Side-chain replacements in a minibinder against a bacterial GIY-YIG protein

The binder covered a largely loop-built surface on a bacterial GIY-YIG domain-containing protein, where a short strand and exposed aromatic side chains lay among charged residues. Nothing was measured for this work: the structures and the effects on binding all came from a structure prediction model.

Target sequence: MSYWVYIITNRPHGTLYVGVTGELERRIWQHKTGALEGFSKRYALKRLVHFEQFREVTSAIDREKRIKGWLRQKKIDLITRTNPLWRDLSEGWYGDKAGP

Starting binder, 93 residues: MTKEEKKEKILEEINGILQIVLNNEEMIRANEKKGGISEEFAEAIENEDDEKILEIKEQLQKELGVSPKAIKERIKNVKRLFKLYKLLEEVEQ

Backbone model:
């Protein structure tokens, strides 16, 4: 069983949300369909810009808490180091074109 | 206060509200039962469409099992998020 710490955003260098889940593909789909969002499409956090896999739930929770506690610039540095173009890492995951 | 300090304060408040909104189990389950209902609600609130807000509020309560407390909190938080994003846009200009 795998656990995931992830970061989503609305645009490059935009609003950052750090989450943890046991089902990354389902959780990101929920974000993309507005299932978890309480605002209009324009502000919705639908771009997956970073994720890390763990085997232990406690390790994932500890990592999530650590990243949440970072200053914003440190979170930006993490994303930029591994994803310098801030691409949506979930691109192509869902097969059917619901739209980009 | 500097432009960057204003921006950081706005983003901090946005993140606090997102912790509440994105982890509400009642709203998550409701949207899984009726896809798109969360986004429809947010759009109605953003547009101040009182008739549509009432319609969706009734669906959430009567059909989807969302408590009145969770609905009230959602409306409050969505309204605040929208204001904060508008302020952020103004600061970034």
């Amino acid at each position: 069983m795998s656990y995931w710490v992830y970061i989503i955003t609305n645009r490059p260098h935009g609003t950052l949300y750090v989450g943890v889940t046991g089902e990354l593909e389902r959780r990101i789909w929920q974000h993309k369909t507005g299932a978890l969002e309480g605002f209009s499409k324009r502000y919705a956090l639908k771009r997956l810009v970073h994720f890390e896999q763990f085997r232990e739930v406690t390790s994932a929770i500890d990592r999530e808490k650590r990243i949440k506690g970072w200053l914003r610039q440190k979170k930006i540095d993490l994303i930029t180091r591994t994803n310098p173009l801030w691409r949506d890492l979930s691109e192509g995951w869902y097969g059917d074109k619901a739209g980009p | 206060m500097t432009k960057e300090e204003k921006k950081e304060k706005i983003l901090e408040e946005i993140n606090g509200i997102l912790q509440i909104v994105l982890n509400n189990e009642e709203m998550i389950r409701a949207n899984e039962k009726k896809g798109g209902i969360s986004e429809e609600f947010a759009e109605a609130i953003e547009n101040e469409d009182d008739e549509k807000i009432l319609e969706i509020k009734e669906q959430l309560q009567k059909e989807l099992g969302v408590s009145p407390k969770a609905i009230k909190e959602r409306i409050k938080n969505v309204k605040r998020l929208f204001k904060l994003y508008k302020l952020l846009e103004e600061v970034e200009q």

At the start, binder helix 1 ran along target T15, Y17 and R72, helix 2 touched target A35 and L36, and helices 3 and 5 flanked target F39. A script chose the replacements, all in the binder. Each step was built on and compared with the best design so far, called the parent.

Step 1. The predicted affinity class for N15D with S38R was greatly improved. In helix 1, N15 had only grazed the target, whereas D15 hydrogen-bonded to the backbone of target L16 and formed a salt bridge with target R72. In helix 3, the short S38 gave way to an arginine that reached the backbone of target L36 and E37 and paired with the E37 carboxylate. Each new charge met an opposite one, which probably outweighed the lost hydrogen bond from binder Y85 to target T15. The credit could not be divided, and both replacements went into the new parent.

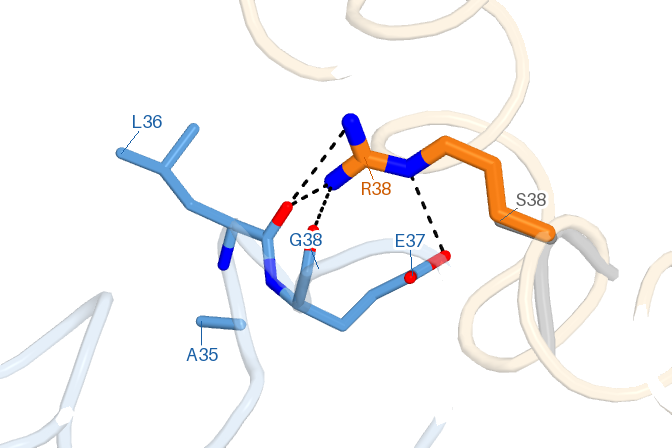
S38R beside target A35, L36, E37 and G38, with the old binder overlaid on the new pose, the old side chain gray, the new one orange and target residues blue. The close-ups each come from a single predicted structure, whose polar contacts are dashed; the description keeps to bonds found in a majority of the models.

Step 2. Of the parent and the F82M/Y85F variant, the better predicted binder was the parent. Both helix 5 positions still lay against target F39 and Y43, but M82 lacked the contact that F82 had made with target S40, and binder V78 came away from target F39. The fit around these target rings may have loosened, although the contacts changed too little to explain the loss clearly.

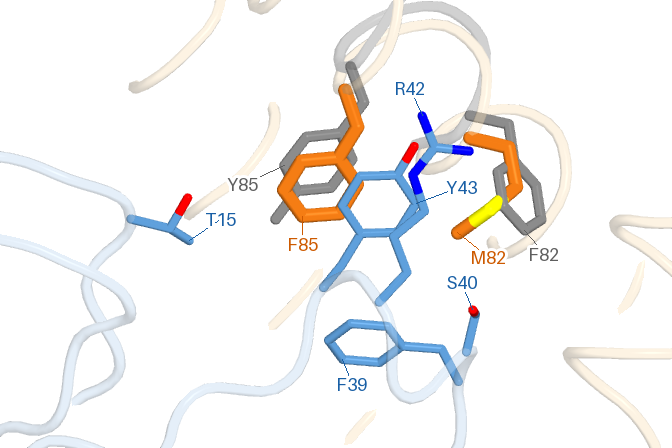
F82M and Y85F with target T15, F39, S40, R42 and Y43.

Step 3. Carrying E39K and R74N, the binder was predicted to bind far worse than the parent, and the model could not place it reliably. E39, in helix 3, had rested against target E37 and K41, while R74, in helix 5, had only brushed target G38 and F39. A lysine might have relieved the repulsion from target E37, but it would also have faced the positive K41, a possible cause of the loss.

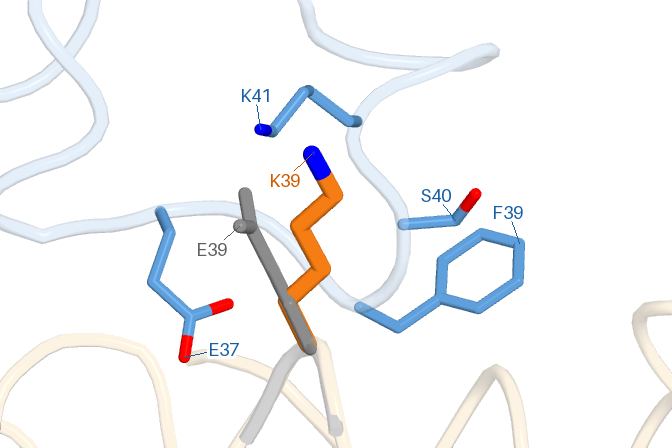
E39K overlaid on the parent's pose, near target E37, F39, S40 and K41.

Step 4. The modelled outcome of L18Y with E39D for engagement of the target was essentially no change. Y18, in helix 1, kept the leucine's contacts with target T15 and F39, reached target L45 and hydrogen-bonded to the backbone of target Y43. The shorter D39 stayed acidic but drew back from target E37 and K41, and binder F82 lost touch with target F39 and S40. Gains and losses may have cancelled, and the parent was kept.

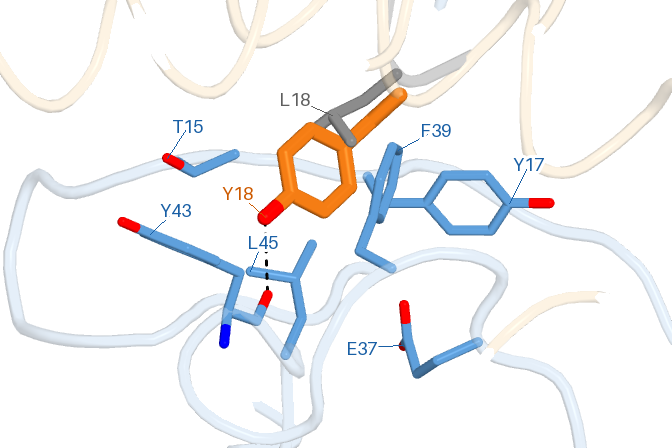
L18Y among target T15, Y17, E37, F39, Y43 and L45.

Step 5. By the model's reckoning, the L11R/E46D variant was a much weaker binder than the parent, with no dependable placement. L11, in helix 1, had leaned on target R72, so an arginine there would have set one positive charge beside another. E46, in helix 3, had formed a salt bridge with target R42 that a shorter aspartate might not reach. Either could have caused the loss.

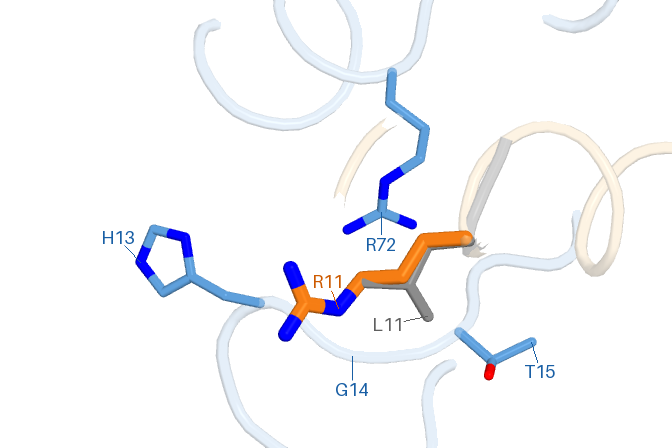
L11R overlaid on the parent's pose, near target H13, G14, T15 and R72.

Step 6. The predicted affinity class for I14S with E92R was severely compromised, and the binder's position became uncertain. E92, at the end of helix 5, had been paired with target R11, so the reversal probably turned attraction into repulsion. I14 had made only glancing contact with target T15, but a small polar serine could also have weakened helix 1.

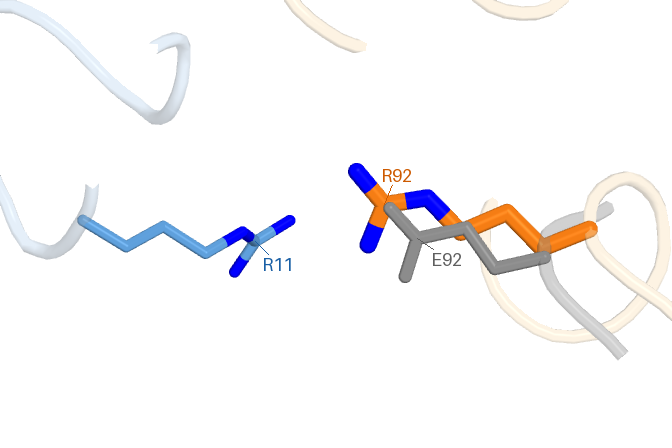
E92R overlaid on the parent's pose, with target R11.

Step 7. Between the parent and the R38L/L88N variant, the model favored the parent for binding. Leucine could supply neither the hydrogen bonds of R38 to the target L36 and E37 backbone nor its salt bridge, and it merely skimmed target G38. N88, in helix 5, gave up a marginal contact with target R11, and the bridge from binder E46 to target R42 also went. The polar contacts lost at position 38 seemed the likelier cause.

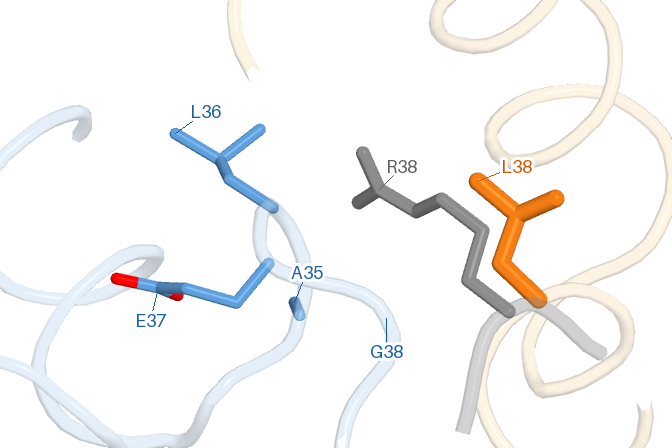
R38L beside target A35, L36, E37 and G38.

Step 8. With L22S and L81V, the binder was expected to bind worse than the parent. S22, in helix 1, still met target Y17 but no longer reached target G38. V81, in helix 5, stayed against target F39, while binder Y85 lost its contact with that ring. Both side chains had shrunk, which plausibly left this hydrophobic patch less well covered.

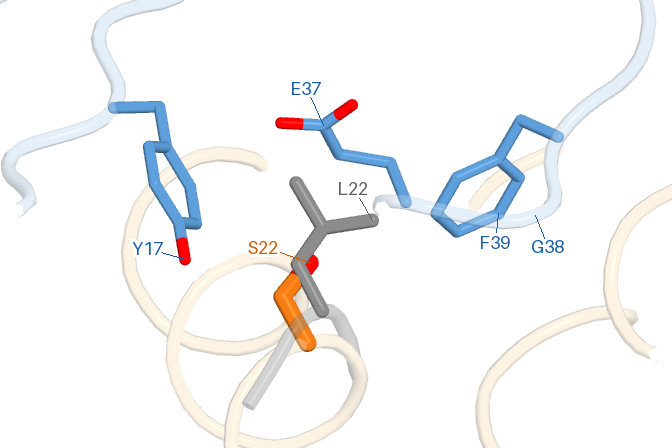
L22S with target Y17, E37, G38 and F39.

Step 9. The computed outcome of E12R with I14P was a large loss of engagement, leaving no trustworthy complex. E12, in helix 1, had lain against target L71 and R72 and hydrogen-bonded to the R72 backbone. Arginine would have brought a like charge to that spot. Proline, which has no backbone NH to donate, may also have distorted the helix where I14 had passed target T15.

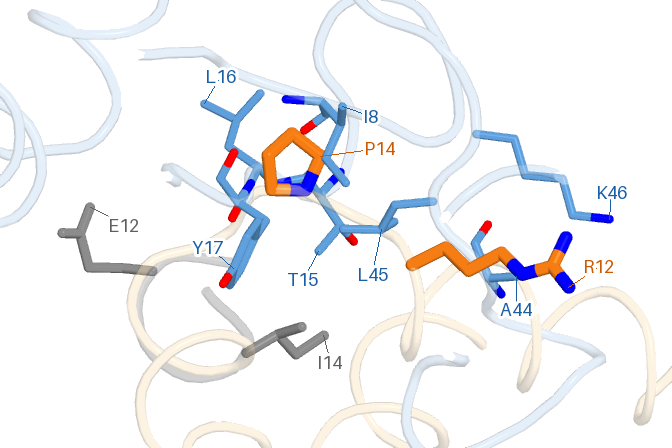
E12R and I14P overlaid on the parent's pose, with target residues including T15, L16, Y17 and L45.

Step 10. As modelled, the R38Q/E89R variant was a far weaker binder than the parent and had no well-defined position. Glutamine can donate hydrogen bonds, but it lacks the reach and charge with which R38 had held target L36 and E37. E89, in helix 5, had only a faint contact with target Y43 in the parent. It had paired with target R42 in the starting design, however, so an arginine there may have been repelled.

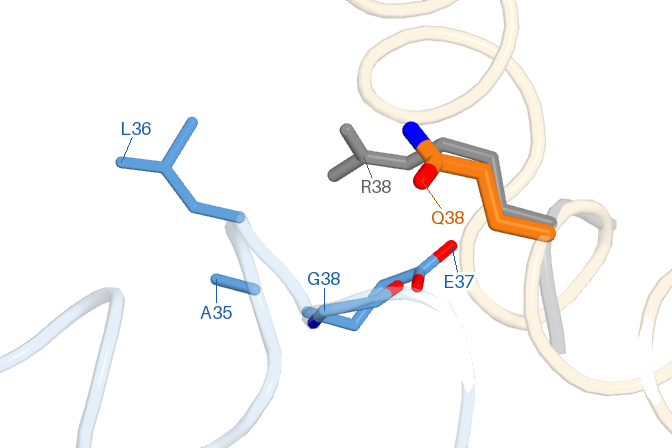
R38Q overlaid on the parent's pose, beside target A35, L36, E37 and G38.

Step 11. The predicted affinity class for E12D with N31F was compromised. D12 kept the charge and still touched target R72, but it lost the backbone hydrogen bond and the contact with target L71, suggesting that length mattered here. F31, in helix 2, found no lasting partner where N31 had grazed target A35 and E37. Binder R38 also lost its bond to the target L36 backbone.

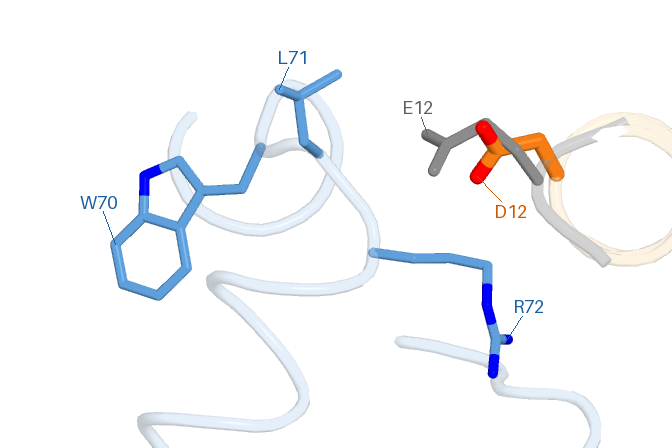
E12D with target W70, L71 and R72.

Step 12. Of the parent and the N23D/G35P variant, the better predicted binder was the variant. D23, in helix 1, kept the asparagine's hydrogen bond and close contact with target Y17 and added a salt bridge to target K68. That pairing apparently outweighed the nearby negative charge of target E64. Loop position 35 made no persistent target contact before or after, though proline may have helped by stiffening the loop. The two were not tested apart, and both were carried into the new parent.

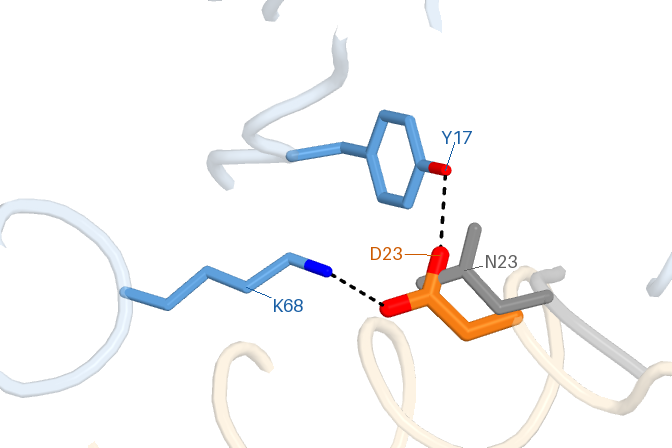
N23D with target Y17 and K68.

Step 13. Carrying Q19G and L22E, the binder was predicted to bind much worse than the parent, and it shifted on the target. Q19, in helix 1, had lain against target Y17 and K68 and hydrogen-bonded to the backbone of target V18; glycine kept none of this. E22 gained hydrogen bonds to the backbone of target F39 and S40, but binder L18 left target L45 and binder R38 lost its bond to target L36. The new bonds probably could not repay the loss of Q19 and the cost of a charge between aromatic rings.

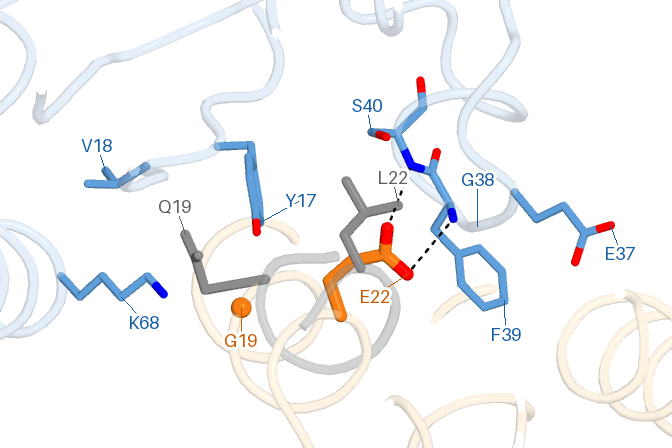
Q19G and L22E with target Y17, V18, G38, F39, S40 and K68.

Step 14. The modelled outcome of K7R with E39K for engagement was a large loss, with the binder's placement unresolved. K7, in helix 1, had no regular target partner, and arginine preserved its charge. E39 had rested against target K41 and, in this parent, hydrogen-bonded to its backbone. As in step 3, the lysine at position 39 was the more plausible cause.

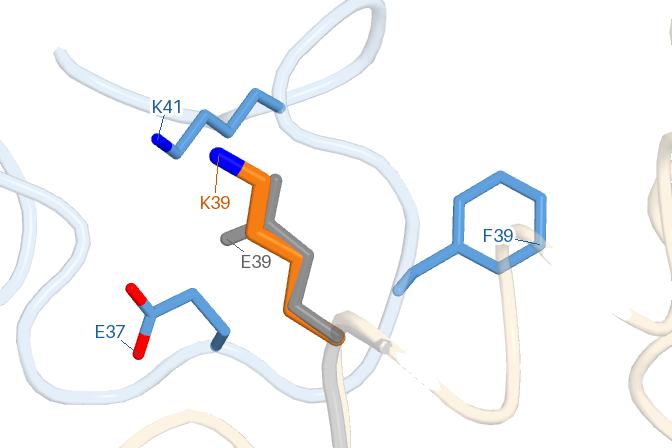
E39K overlaid on the parent's pose, near target E37, F39 and K41.

Step 15. By the model's estimate, the A42M/E89A variant was a much weaker binder than the parent and could not be docked with confidence. A42, in helix 3, had sat directly against target F39, where a methionine may not have had room. The slight contact of E89 with target Y43 explained little, although alanine also removed a negative charge from this face.

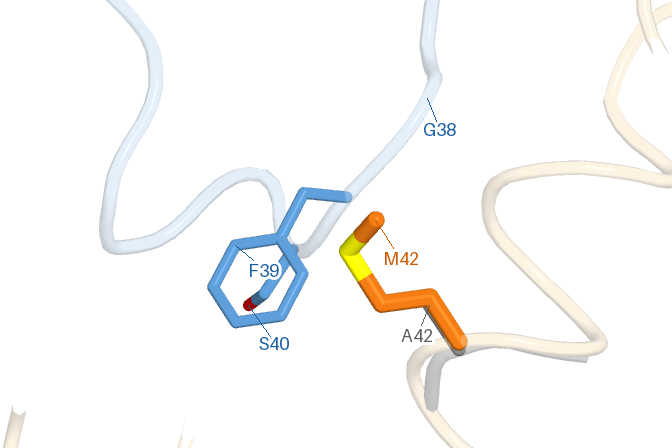
A42M overlaid on the parent's pose, beside target G38, F39 and S40.

Step 16. The predicted affinity class for E12V with E92D was heavily compromised, and no reliable complex emerged. Valine could not reproduce the side-chain hydrogen bonding available to E12 at target R72, and it is a poorer helix former. D92 remained acidic but may have been too short to hold the salt bridge with target R11.

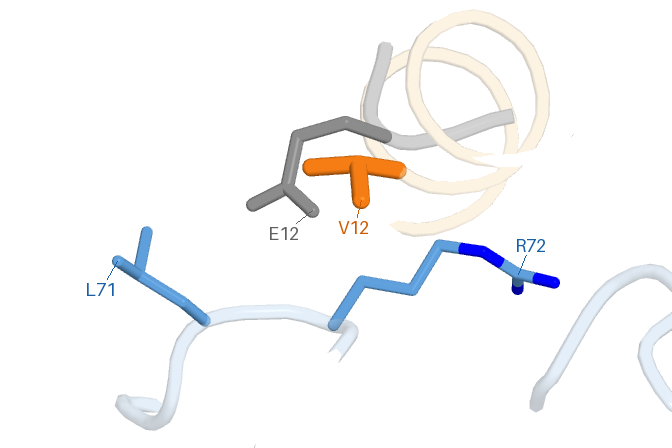
E12V overlaid on the parent's pose, with target L71 and R72.

Step 17. Of the parent and the E8A/E39K variant, the parent was by far the better predicted binder, the variant having no settled position. Alanine removed the acid that had bridged from helix 1 to target R72, and K39 again put a positive charge where E39 had met target K41. E39K had now accompanied a large loss with three different partners, which implicated it and left the cost of E8A unknown.

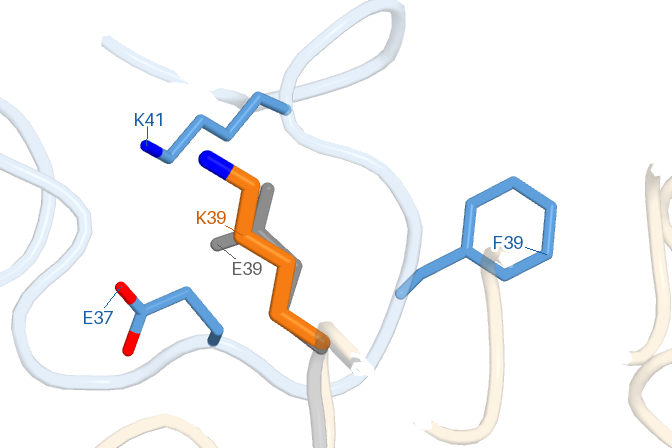
E39K overlaid on the parent's pose, with target E37, F39 and K41.

Step 18. With L22M and E92Q, the binder was expected to bind far worse than the parent, and the model could not locate it with any certainty. Methionine kept the hydrophobic character of L22, which had lain against target Y17 and G38, but changed its shape. Glutamine kept the length of E92 without the charge that had paired with target R11. The lost salt bridge would fit steps 6 and 16, though a poorer fit at position 22 could not be excluded.

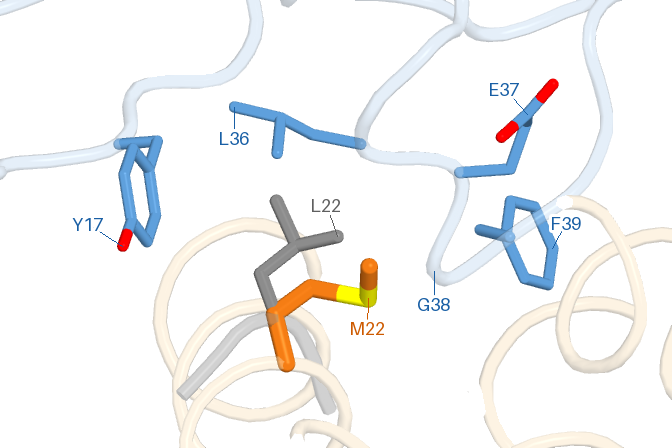
L22M overlaid on the parent's pose, among target Y17, L36, E37, G38 and F39.

Step 19. The computed outcome of R38S with A42R was a large loss of engagement, with no credible placement. Serine lacked the reach of R38 to the target L36 and E37 backbone, and R42 put a long, charged side chain where the binder's alanine had met target F39. The starting design had engaged the target with S38, so crowding at position 42 probably contributed, as suspected in step 15.

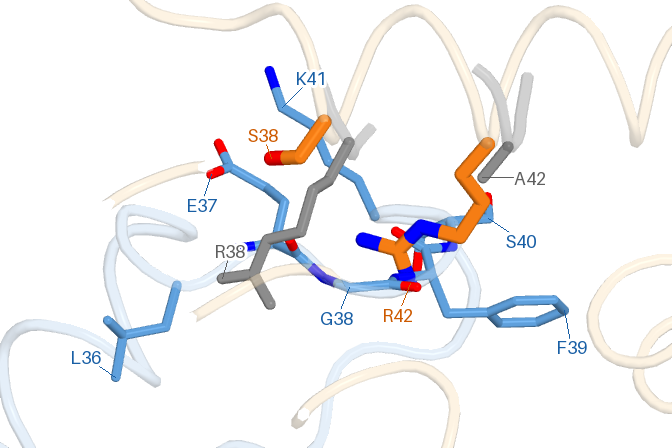
R38S and A42R overlaid on the parent's pose, with target L36, E37, G38, F39, S40 and K41.

The best design was the parent from step 12, carrying N15D, N23D, G35P and S38R. It was predicted to bind far better than the starting design, with a confidently modelled interface.

Final binder: MTKEEKKEKILEEIDGILQIVLDNEEMIRANEKKPGIREEFAEAIENEDDEKILEIKEQLQKELGVSPKAIKERIKNVKRLFKLYKLLEEVEQ

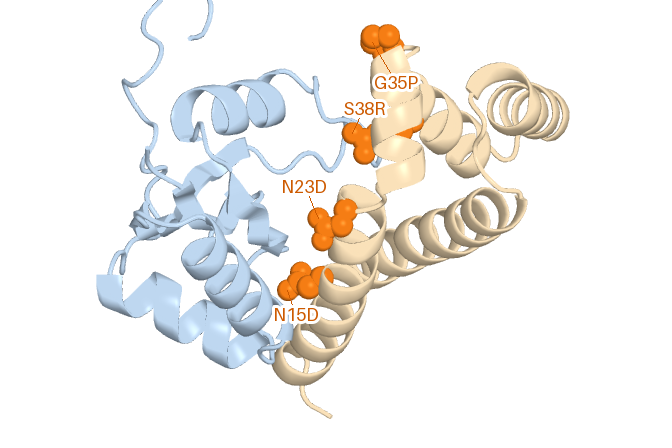
The whole final complex, with the target pale blue, the binder pale orange and the side chains that differ from the start as orange spheres.

Because replacements came in pairs, the preferences at single positions remained inferences. The predictions favored acidic binder side chains facing the target's basic residues: E8, E12 and D15 around target R72, D23 at K68, E39 at K41, E46 at R42 and E92 at R11. Glutamate was preferred at positions 12, 46 and 92, while aspartate at 39 was tolerated alongside L18Y. The favored positive charge was binder R38, which reached the backbone of target L36 and E37.

Between these polar contacts, the predictions favored a close hydrophobic fit. Binder L22 and Q19 lay against target Y17, with Q19 also bonding to the V18 backbone. Binder L11, I14 and L18 met target R72, T15 and L45, respectively. A small A42, together with V78, L81 and Y85, enclosed target F39. The models argued against positive charges at binder positions 11, 12, 39, 89 and 92, bulk at 42, smaller side chains at 22 and 81, and proline or glycine at the tested positions in helix 1.